Side-chain edits in a minibinder against a 4'-phosphopantetheinyl transferase domain-containing protein

The starting design was a 65-residue minibinder that laid a β-sheet and a helix against its target, a 4'-phosphopantetheinyl transferase domain-containing protein from Eubacteriales. All structures and binding effects described here were computed rather than measured.

Target sequence (possibly a single domain): MELTSPKDLSNVNLAEPVIFKLSMDLVNIDDFQKHLSQANLENLQKIKDEREKIRFIKTRGLVNMLFSLENSEADPIWQLNEYGKPYIAGWDKDFSISHSTEFSVVGVASEAIGVDIEDNGRDIDLEKFKRTKFLNFDGGAYNNKEEFLMRFTALEAYLKYIGKGFHKDAGKISVRKVNDAIVIDDGELIKAEVIKSGGYTISIVMNKK

Starting design: MKKLEYEHDEHRYVLYLKDGKLVIDRLEDGGGEDDVAIRTEFETDITDADEAIKLFLDISLRMWV

Predicted starting complex, target first:
Amino acid sequence: MELTSPKDLSNVNLAEPVIFKLSMDLVNIDDFQKHLSQANLENLQKIKDEREKIRFIKTRGLVNMLFSLENSEADPIWQLNEYGKPYIAGWDKDFSISHSTEFSVVGVASEAIGVDIEDNGRDIDLEKFKRTKFLNFDGGAYNNKEEFLMRFTALEAYLKYIGKGFHKDAGKISVRKVNDAIVIDDGELIKAEVIKSGGYTISIVMNKK
Amino acid sequence: MKKLEYEHDEHRYVLYLKDGKLVIDRLEDGGGEDDVAIRTEFETDITDADEAIKLFLDISLRMWV
């Protein structure tokens, strides 16, 4: 799975899954801002932190731009499922958003999708996580931060993929490294796509073996 | 028993340790602390409530935002 730049959407084909990586700076921010819905603009006003505003504008603007490729005359109506996952009503695509320090990722697919990005420099207390039953990882997860983040981002992407977030007991979901693959077992096996990109770890989970 | 009220994505949560589990109660909108809409429980050997809650919030921050 390769990461797409949002600068030129004319070549984007939403018949296949697409994963965008966005810089969280002010470059081209007006292009994203003009695509915010009225409801998006109302929610933007509730955000106080300037960095969070940039994240909101660029990611919601991008999703709306993608929606408009297939629905040029319709306004995107953002909704939340019962657990808080955002979707656009009536759109036959699913999407997932994740933020980190300098980048965000947005995944879009015709079936369920979850994405997660983490800064490899994140301060993580591996010993405390190893002690807790909150997570169900193989022991190799705790050898170093990189190994932990491969499983952690895969788990987070999976929780978004099923649309439940932390309302699912993650300790009941096995996430293991098997022959260089990250495999999730929640009654059925699913493989996470794990990408290392410029000091970040990115995981994608979607429907397909 | 220490309980922490936490607001995330316009929902109210109550987090606490009970019987070897970290409990996360999402409250009904407009309800009191006893009006639980969704209860989620995580097994844990951590016995300090502040430690368990902090660790859980560290893994759950910004999940949908």

The binder's helix set Leu55, Phe56, Ile59 and Ser60 against an aromatic patch formed by target Phe129, Phe134, Phe152 and Phe166. The sheet covered part of that patch and extended to target Tyr83 and His167. Beyond the helix, binder Trp64 lay between the target segments around Gly84 and Gly165.

Each variant was made from, and compared with, the best design so far, called the template. Edited positions always belong to the binder.

Threonine in place of Ile38 gave poorer predicted binding. The isoleucine, on the fourth strand, had rested against target Tyr83 and His167, whereas the variant could not be placed reliably. A smaller, more polar side chain probably covered those rings less well.

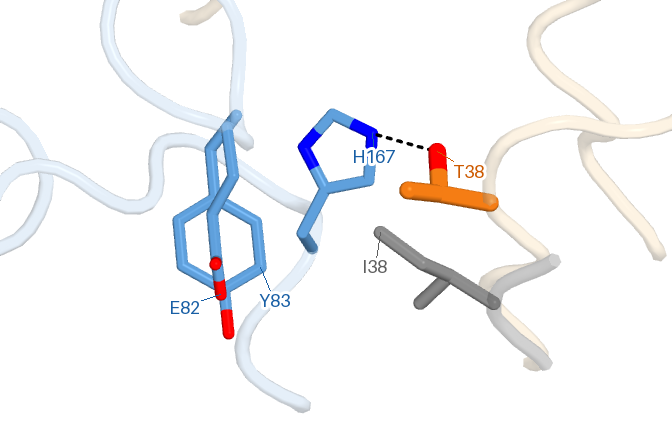
Threonine in place of Ile38 near target Glu82, Tyr83 and His167, with the old side chain gray, the new one orange and target residues blue. Dashes in these pictures mark polar contacts in a single prediction; a bond that most other predictions lack is treated as absent in the text.

With tyrosine in place of Arg26, modelled binding held steady. This third-strand position gave up a hydrogen bond to the backbone of target Glu82, kept its contact with His167 and reached Gly84. New salt bridges from binder Asp9 and Glu10 to target Arg60 may have helped offset the loss. The edit was not retained.

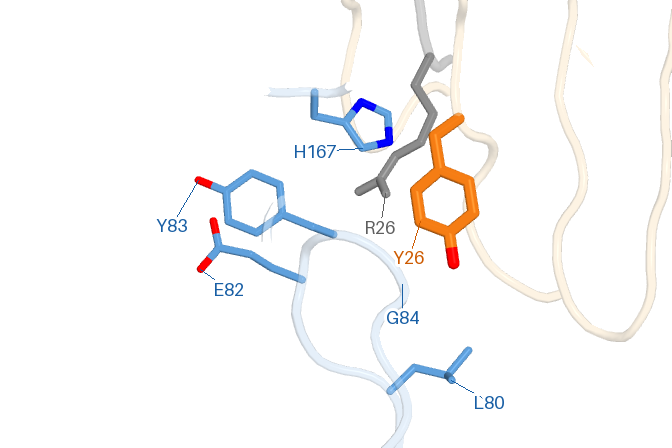
Tyrosine in place of Arg26, with target Leu80, Glu82, Tyr83, Gly84 and His167.

According to the prediction, proline in place of Ile59 made the binder worse at holding the target. The isoleucine had nestled among target Phe129, Phe134 and Phe152, and no dependable arrangement emerged without it. Proline lacks a backbone amide hydrogen, so it may have distorted the helix as well as removing hydrophobic surface.

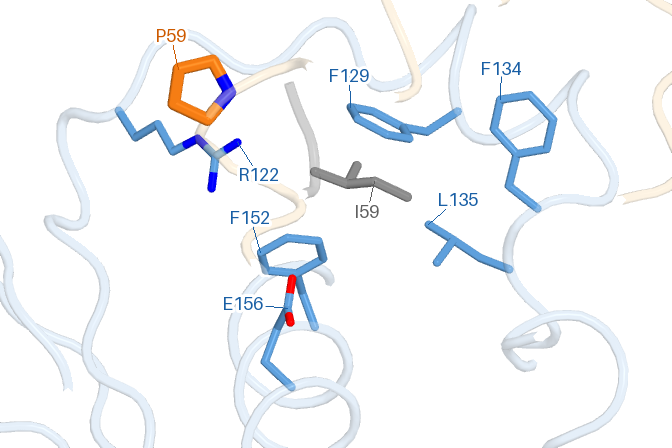
Proline in place of Ile59, laid onto the earlier design's pose, with target Phe129, Phe134 and Phe152.

The computed verdict on phenylalanine in place of Ala52 was reduced binding. This helix alanine had only grazed target Phe134, and the variant's position on the target was uncertain. There may have been too little room for a ring.

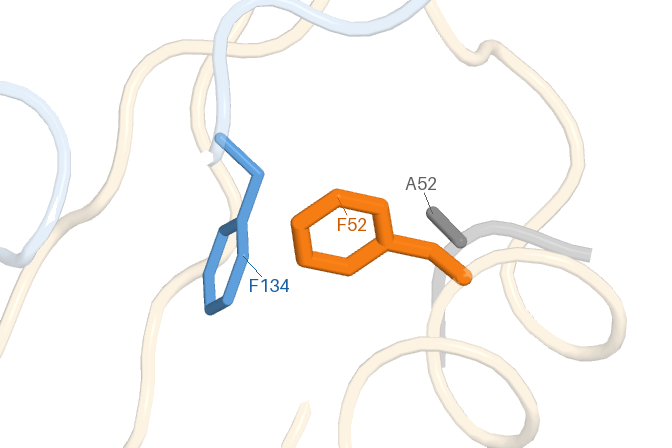
Phenylalanine in place of Ala52, beside target Phe134.

For leucine in place of Phe56, the predicted result was poorer binding. The ring had projected from the helix to meet target Phe134 and Phe166, while the leucine variant yielded no trustworthy complex. Hydrophobicity alone seemed insufficient, suggesting that the ring's size or flat face mattered.

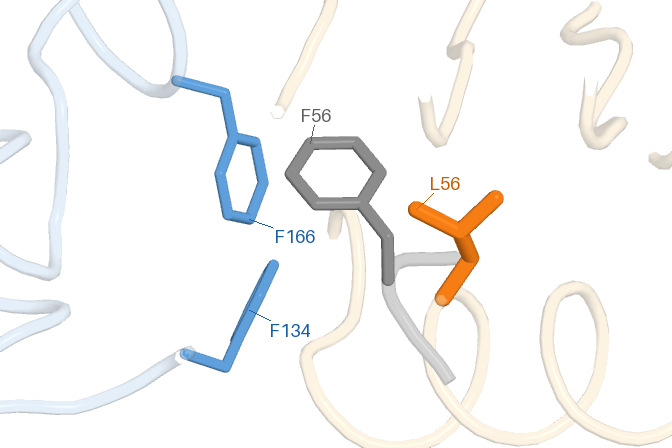
Leucine in place of Phe56, with target Phe134 and Phe166.

With glutamine in place of Met63, predicted binding stayed about level. The methionine, just past the helix, had touched target Gly165 and Phe166, whereas glutamine found no lasting partner. Those contacts apparently contributed little in this template, which remained unchanged.

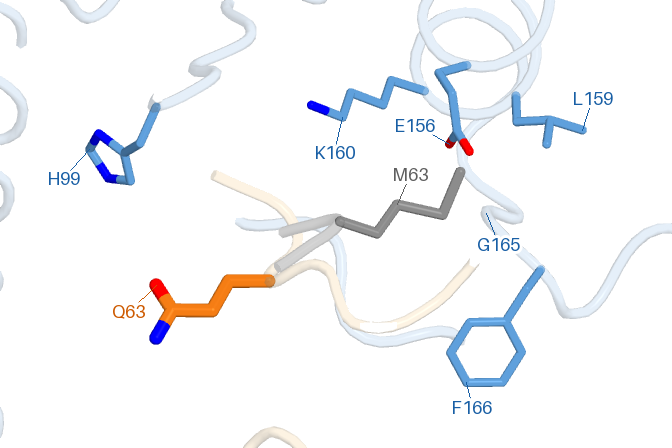
Glutamine in place of Met63, with target Leu159, Lys160, Gly165 and Phe166.

In the prediction, methionine in place of Leu22 left the binder no better or worse at holding the target. Both side chains reached target Phe134 from the third strand, consistent with one mid-sized hydrophobic residue standing in for another. Leucine was kept.

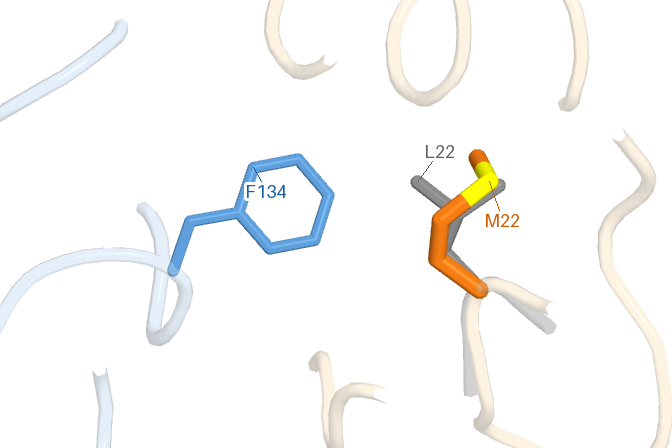
Methionine in place of Leu22, beside target Phe134.

The verdict on alanine in place of Ser60 was essentially unchanged predicted binding. Either small residue sat against target Phe166 from the end of the helix, so the serine hydroxyl appeared dispensable. The template kept serine.

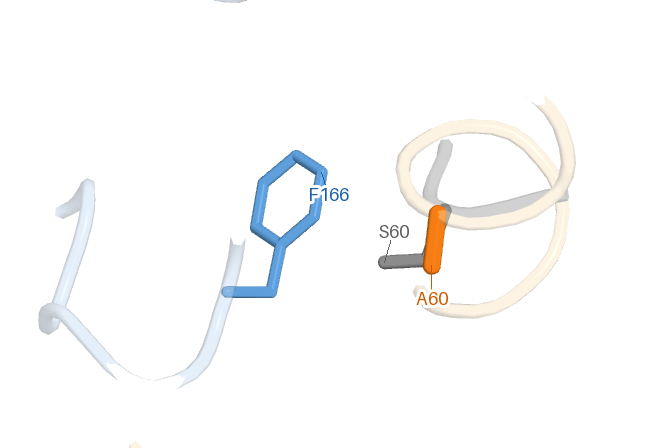
Alanine in place of Ser60, beside target Phe166.

Aspartate in place of Glu51 left computed binding largely unaffected. The salt bridge from this helix position moved from target Arg131 to Lys128, and the shorter acid plausibly traded one pairing for a comparable one. The edit was not carried forward.

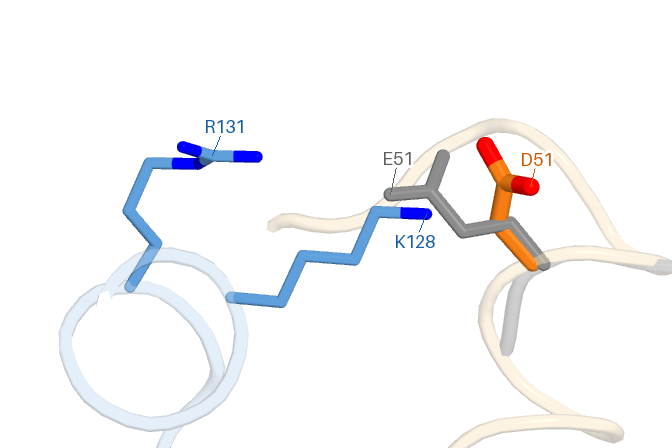
Aspartate in place of Glu51, with target Lys128 and Arg131.

With glutamine in place of Ile24, predicted binding improved greatly. Isoleucine had made nonpolar contact with target Phe166 from the third strand, whereas glutamine hydrogen-bonded to that residue's backbone. Binder Thr40 and Thr44 also gained hydrogen bonds to the backbone of target His167 and Thr132, respectively, although some packing was lost, including that of binder Tyr13 against target Phe166. By satisfying a polar backbone group, the amide may have seated the sheet more precisely. This variant became the template.

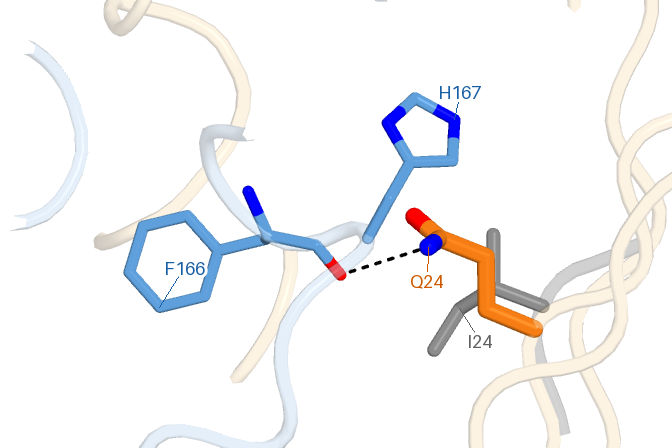
Glutamine in place of Ile24, with target Phe166 and His167.

Phenylalanine in place of Met63 was predicted to loosen the binder's hold on the target. In the new template, methionine lay against target Leu159, Lys160, Gly165 and Phe166. The ring kept these neighbours and added target Glu156, so the contacts alone did not explain the decline. A rigid ring may have fitted less comfortably than a flexible chain.

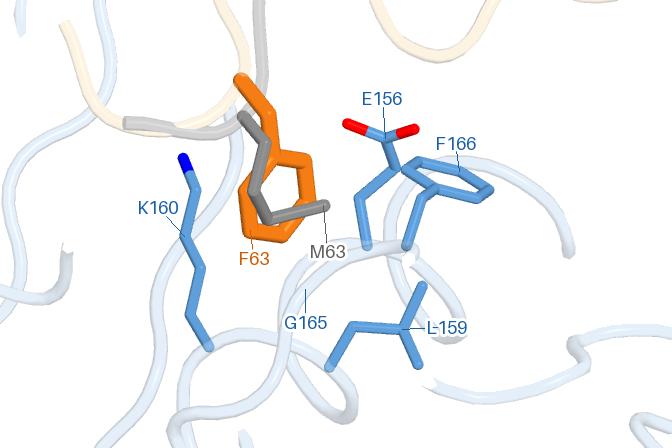
Phenylalanine in place of Met63, with target Glu156, Leu159, Lys160, Gly165 and Phe166.

The modelled outcome for asparagine in place of Asp45 was little change in binding. In the loop before the helix, a salt bridge to target Lys133 gave way to a hydrogen bond and close contact with the same lysine. A neutral polar partner thus seemed adequate, though the template retained aspartate.

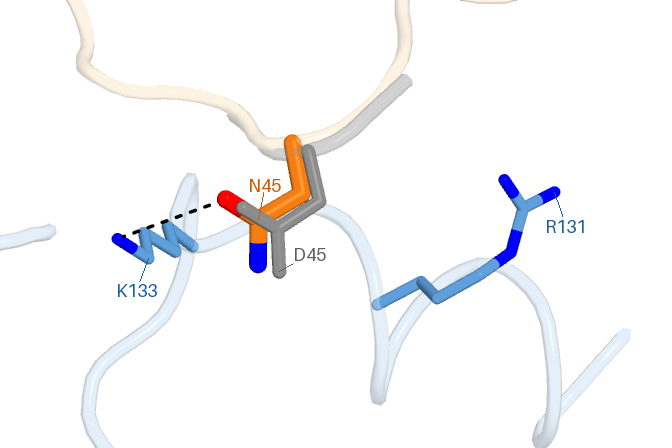
Asparagine in place of Asp45, with target Arg131 and Lys133.

Asparagine in place of Ser60 resulted in far poorer predicted binding. Both residues touched target Phe166, so no lost contact accounted for the drop. Since alanine had been tolerated earlier, the larger polar amide probably crowded the ring or was buried without a partner.

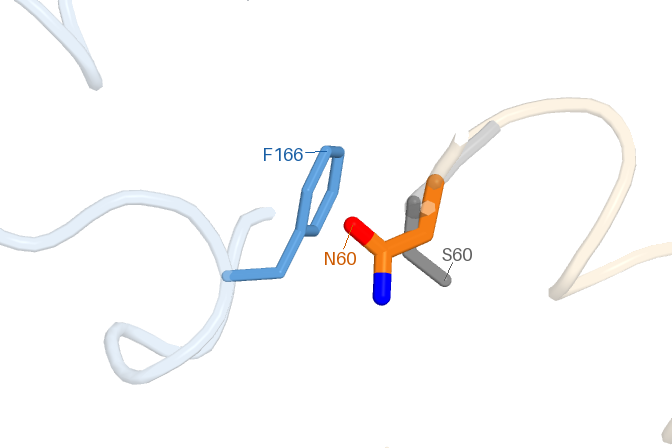
Asparagine in place of Ser60, beside target Phe166.

With asparagine in place of Ile38, computed binding weakened. Asparagine lost the isoleucine's contact with target Tyr83 and only brushed His167. Like the threonine variant, this suggested that these rings favored a substantial nonpolar neighbour.

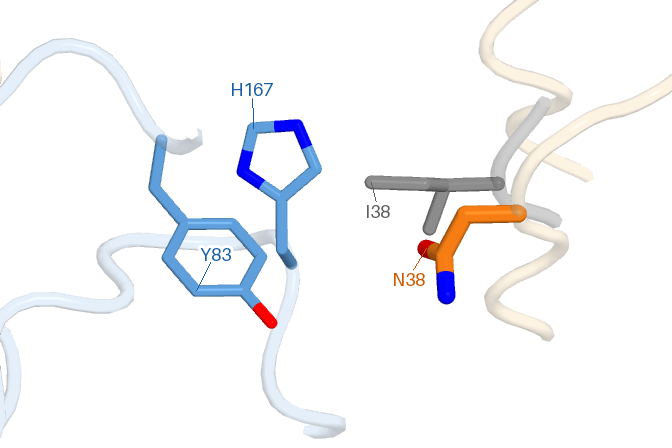
Asparagine in place of Ile38, with target Tyr83 and His167.

According to the prediction, asparagine in place of Arg26 left the binder less able to hold the target. Arginine had hydrogen-bonded to the backbone of target Glu82, while asparagine scarcely reached Glu82 or His167. Given the earlier tolerance of tyrosine, reach seemed more important here than positive charge.

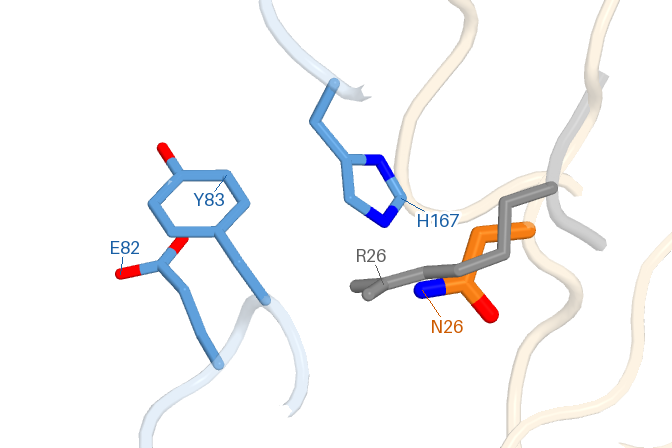
Asparagine in place of Arg26, with target Glu82, Tyr83 and His167.

The predicted verdict on valine in place of Gln24 was reduced binding. Valine lost the hydrogen bond to the backbone of target Phe166 and made no persistent contact of its own. Both branched hydrophobic residues tried here therefore trailed glutamine, supporting a role for its amide.

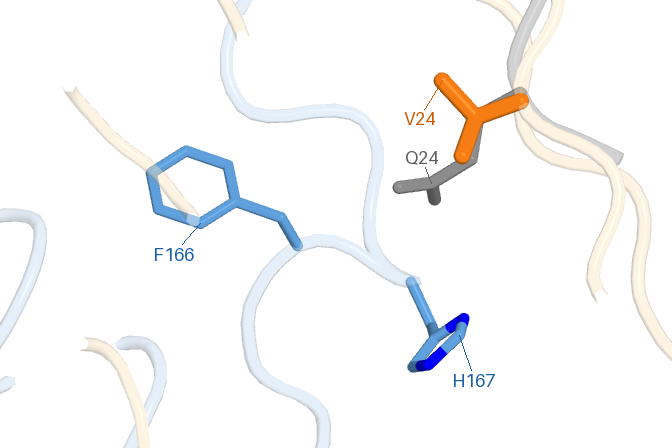
Valine in place of Gln24, with target Phe166 and His167.

For alanine in place of Asp9, the computed result was improved binding. This loop aspartate had no stable partner on the target, and alanine only skimmed target Leu80 and Gly84. Such light contact did not readily explain the gain, though removing an unpaired charge may have lowered the cost of shedding water. This variant became the template.

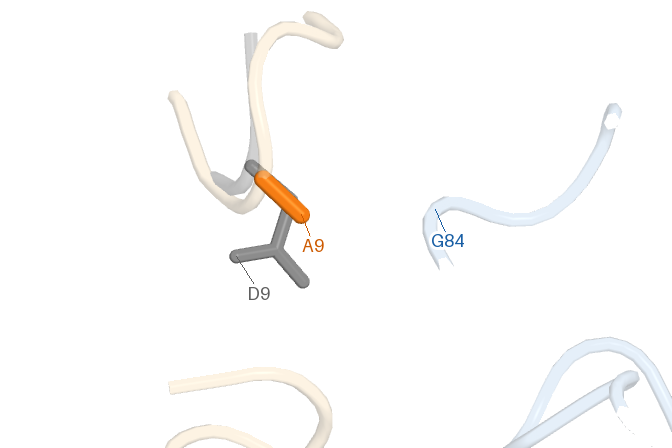
Alanine in place of Asp9, near target Gly84.

With arginine in place of Phe56, predicted binding weakened sharply. Arginine still met target Phe166 but no longer Phe134. Binder Thr44 also lost its hydrogen bond to target Thr132, and binder Asp58 its salt bridge to target Arg122. Burying a charge in the aromatic patch was probably costly and may have unsettled the surrounding interface.

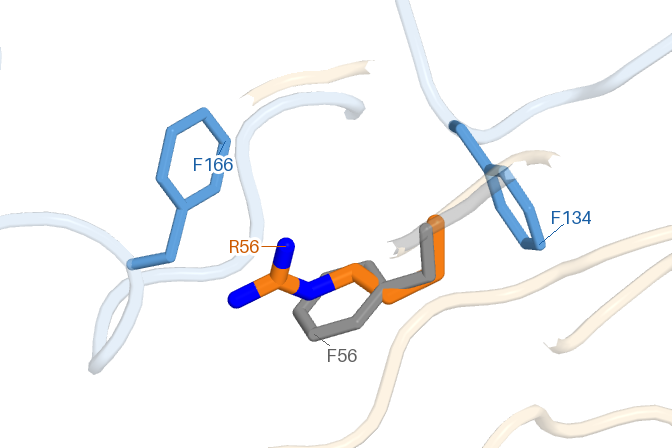
Arginine in place of Phe56, with target Phe134 and Phe166.

The best design overall carried glutamine in place of Ile24 and alanine in place of Asp9. Its predicted binding was far better than that of the starting design, and its interface was modelled with confidence.

Final design: MKKLEYEHAEHRYVLYLKDGKLVQDRLEDGGGEDDVAIRTEFETDITDADEAIKLFLDISLRMWV

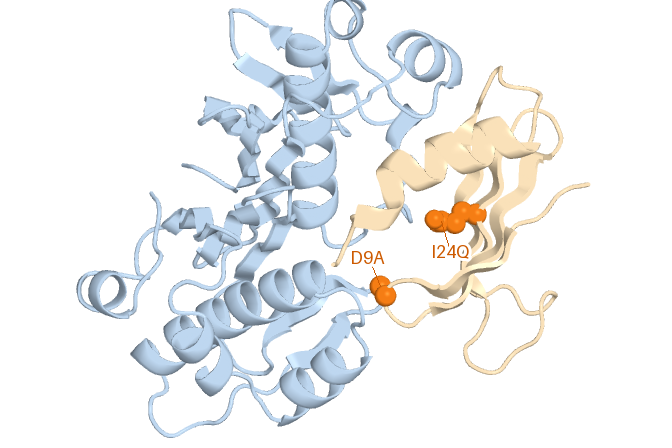
The whole final complex, with the target pale blue, the binder pale orange and the side chains of binder Ala9 and Gln24 as orange spheres.

Taken together, the predictions favored a binder that covered the target's aromatic patch with closely fitting nonpolar side chains. On the binder's helix, this meant phenylalanine at 56, isoleucine at 59 and small residues at 52 and 60. On its sheet, it meant leucine or methionine at 22 against target Phe134, and isoleucine at 38 against the adjoining Tyr83 and His167.

Around that core, the predictions favored glutamine at binder position 24, bonded to the backbone of target Phe166, along with a long side chain at binder position 26 and alanine over aspartate at 9. Binder Thr40, Thr44 and Trp64 also hydrogen-bonded to the target backbone, although they were never varied, while positions 45 and 51 accepted conservative polar edits. The binder edits to avoid, by these predictions, were leucine and especially arginine at 56, proline at 59, added bulk at 52 or 60, phenylalanine at 63, small polar residues at 26 or 38, and branched hydrophobic residues at 24.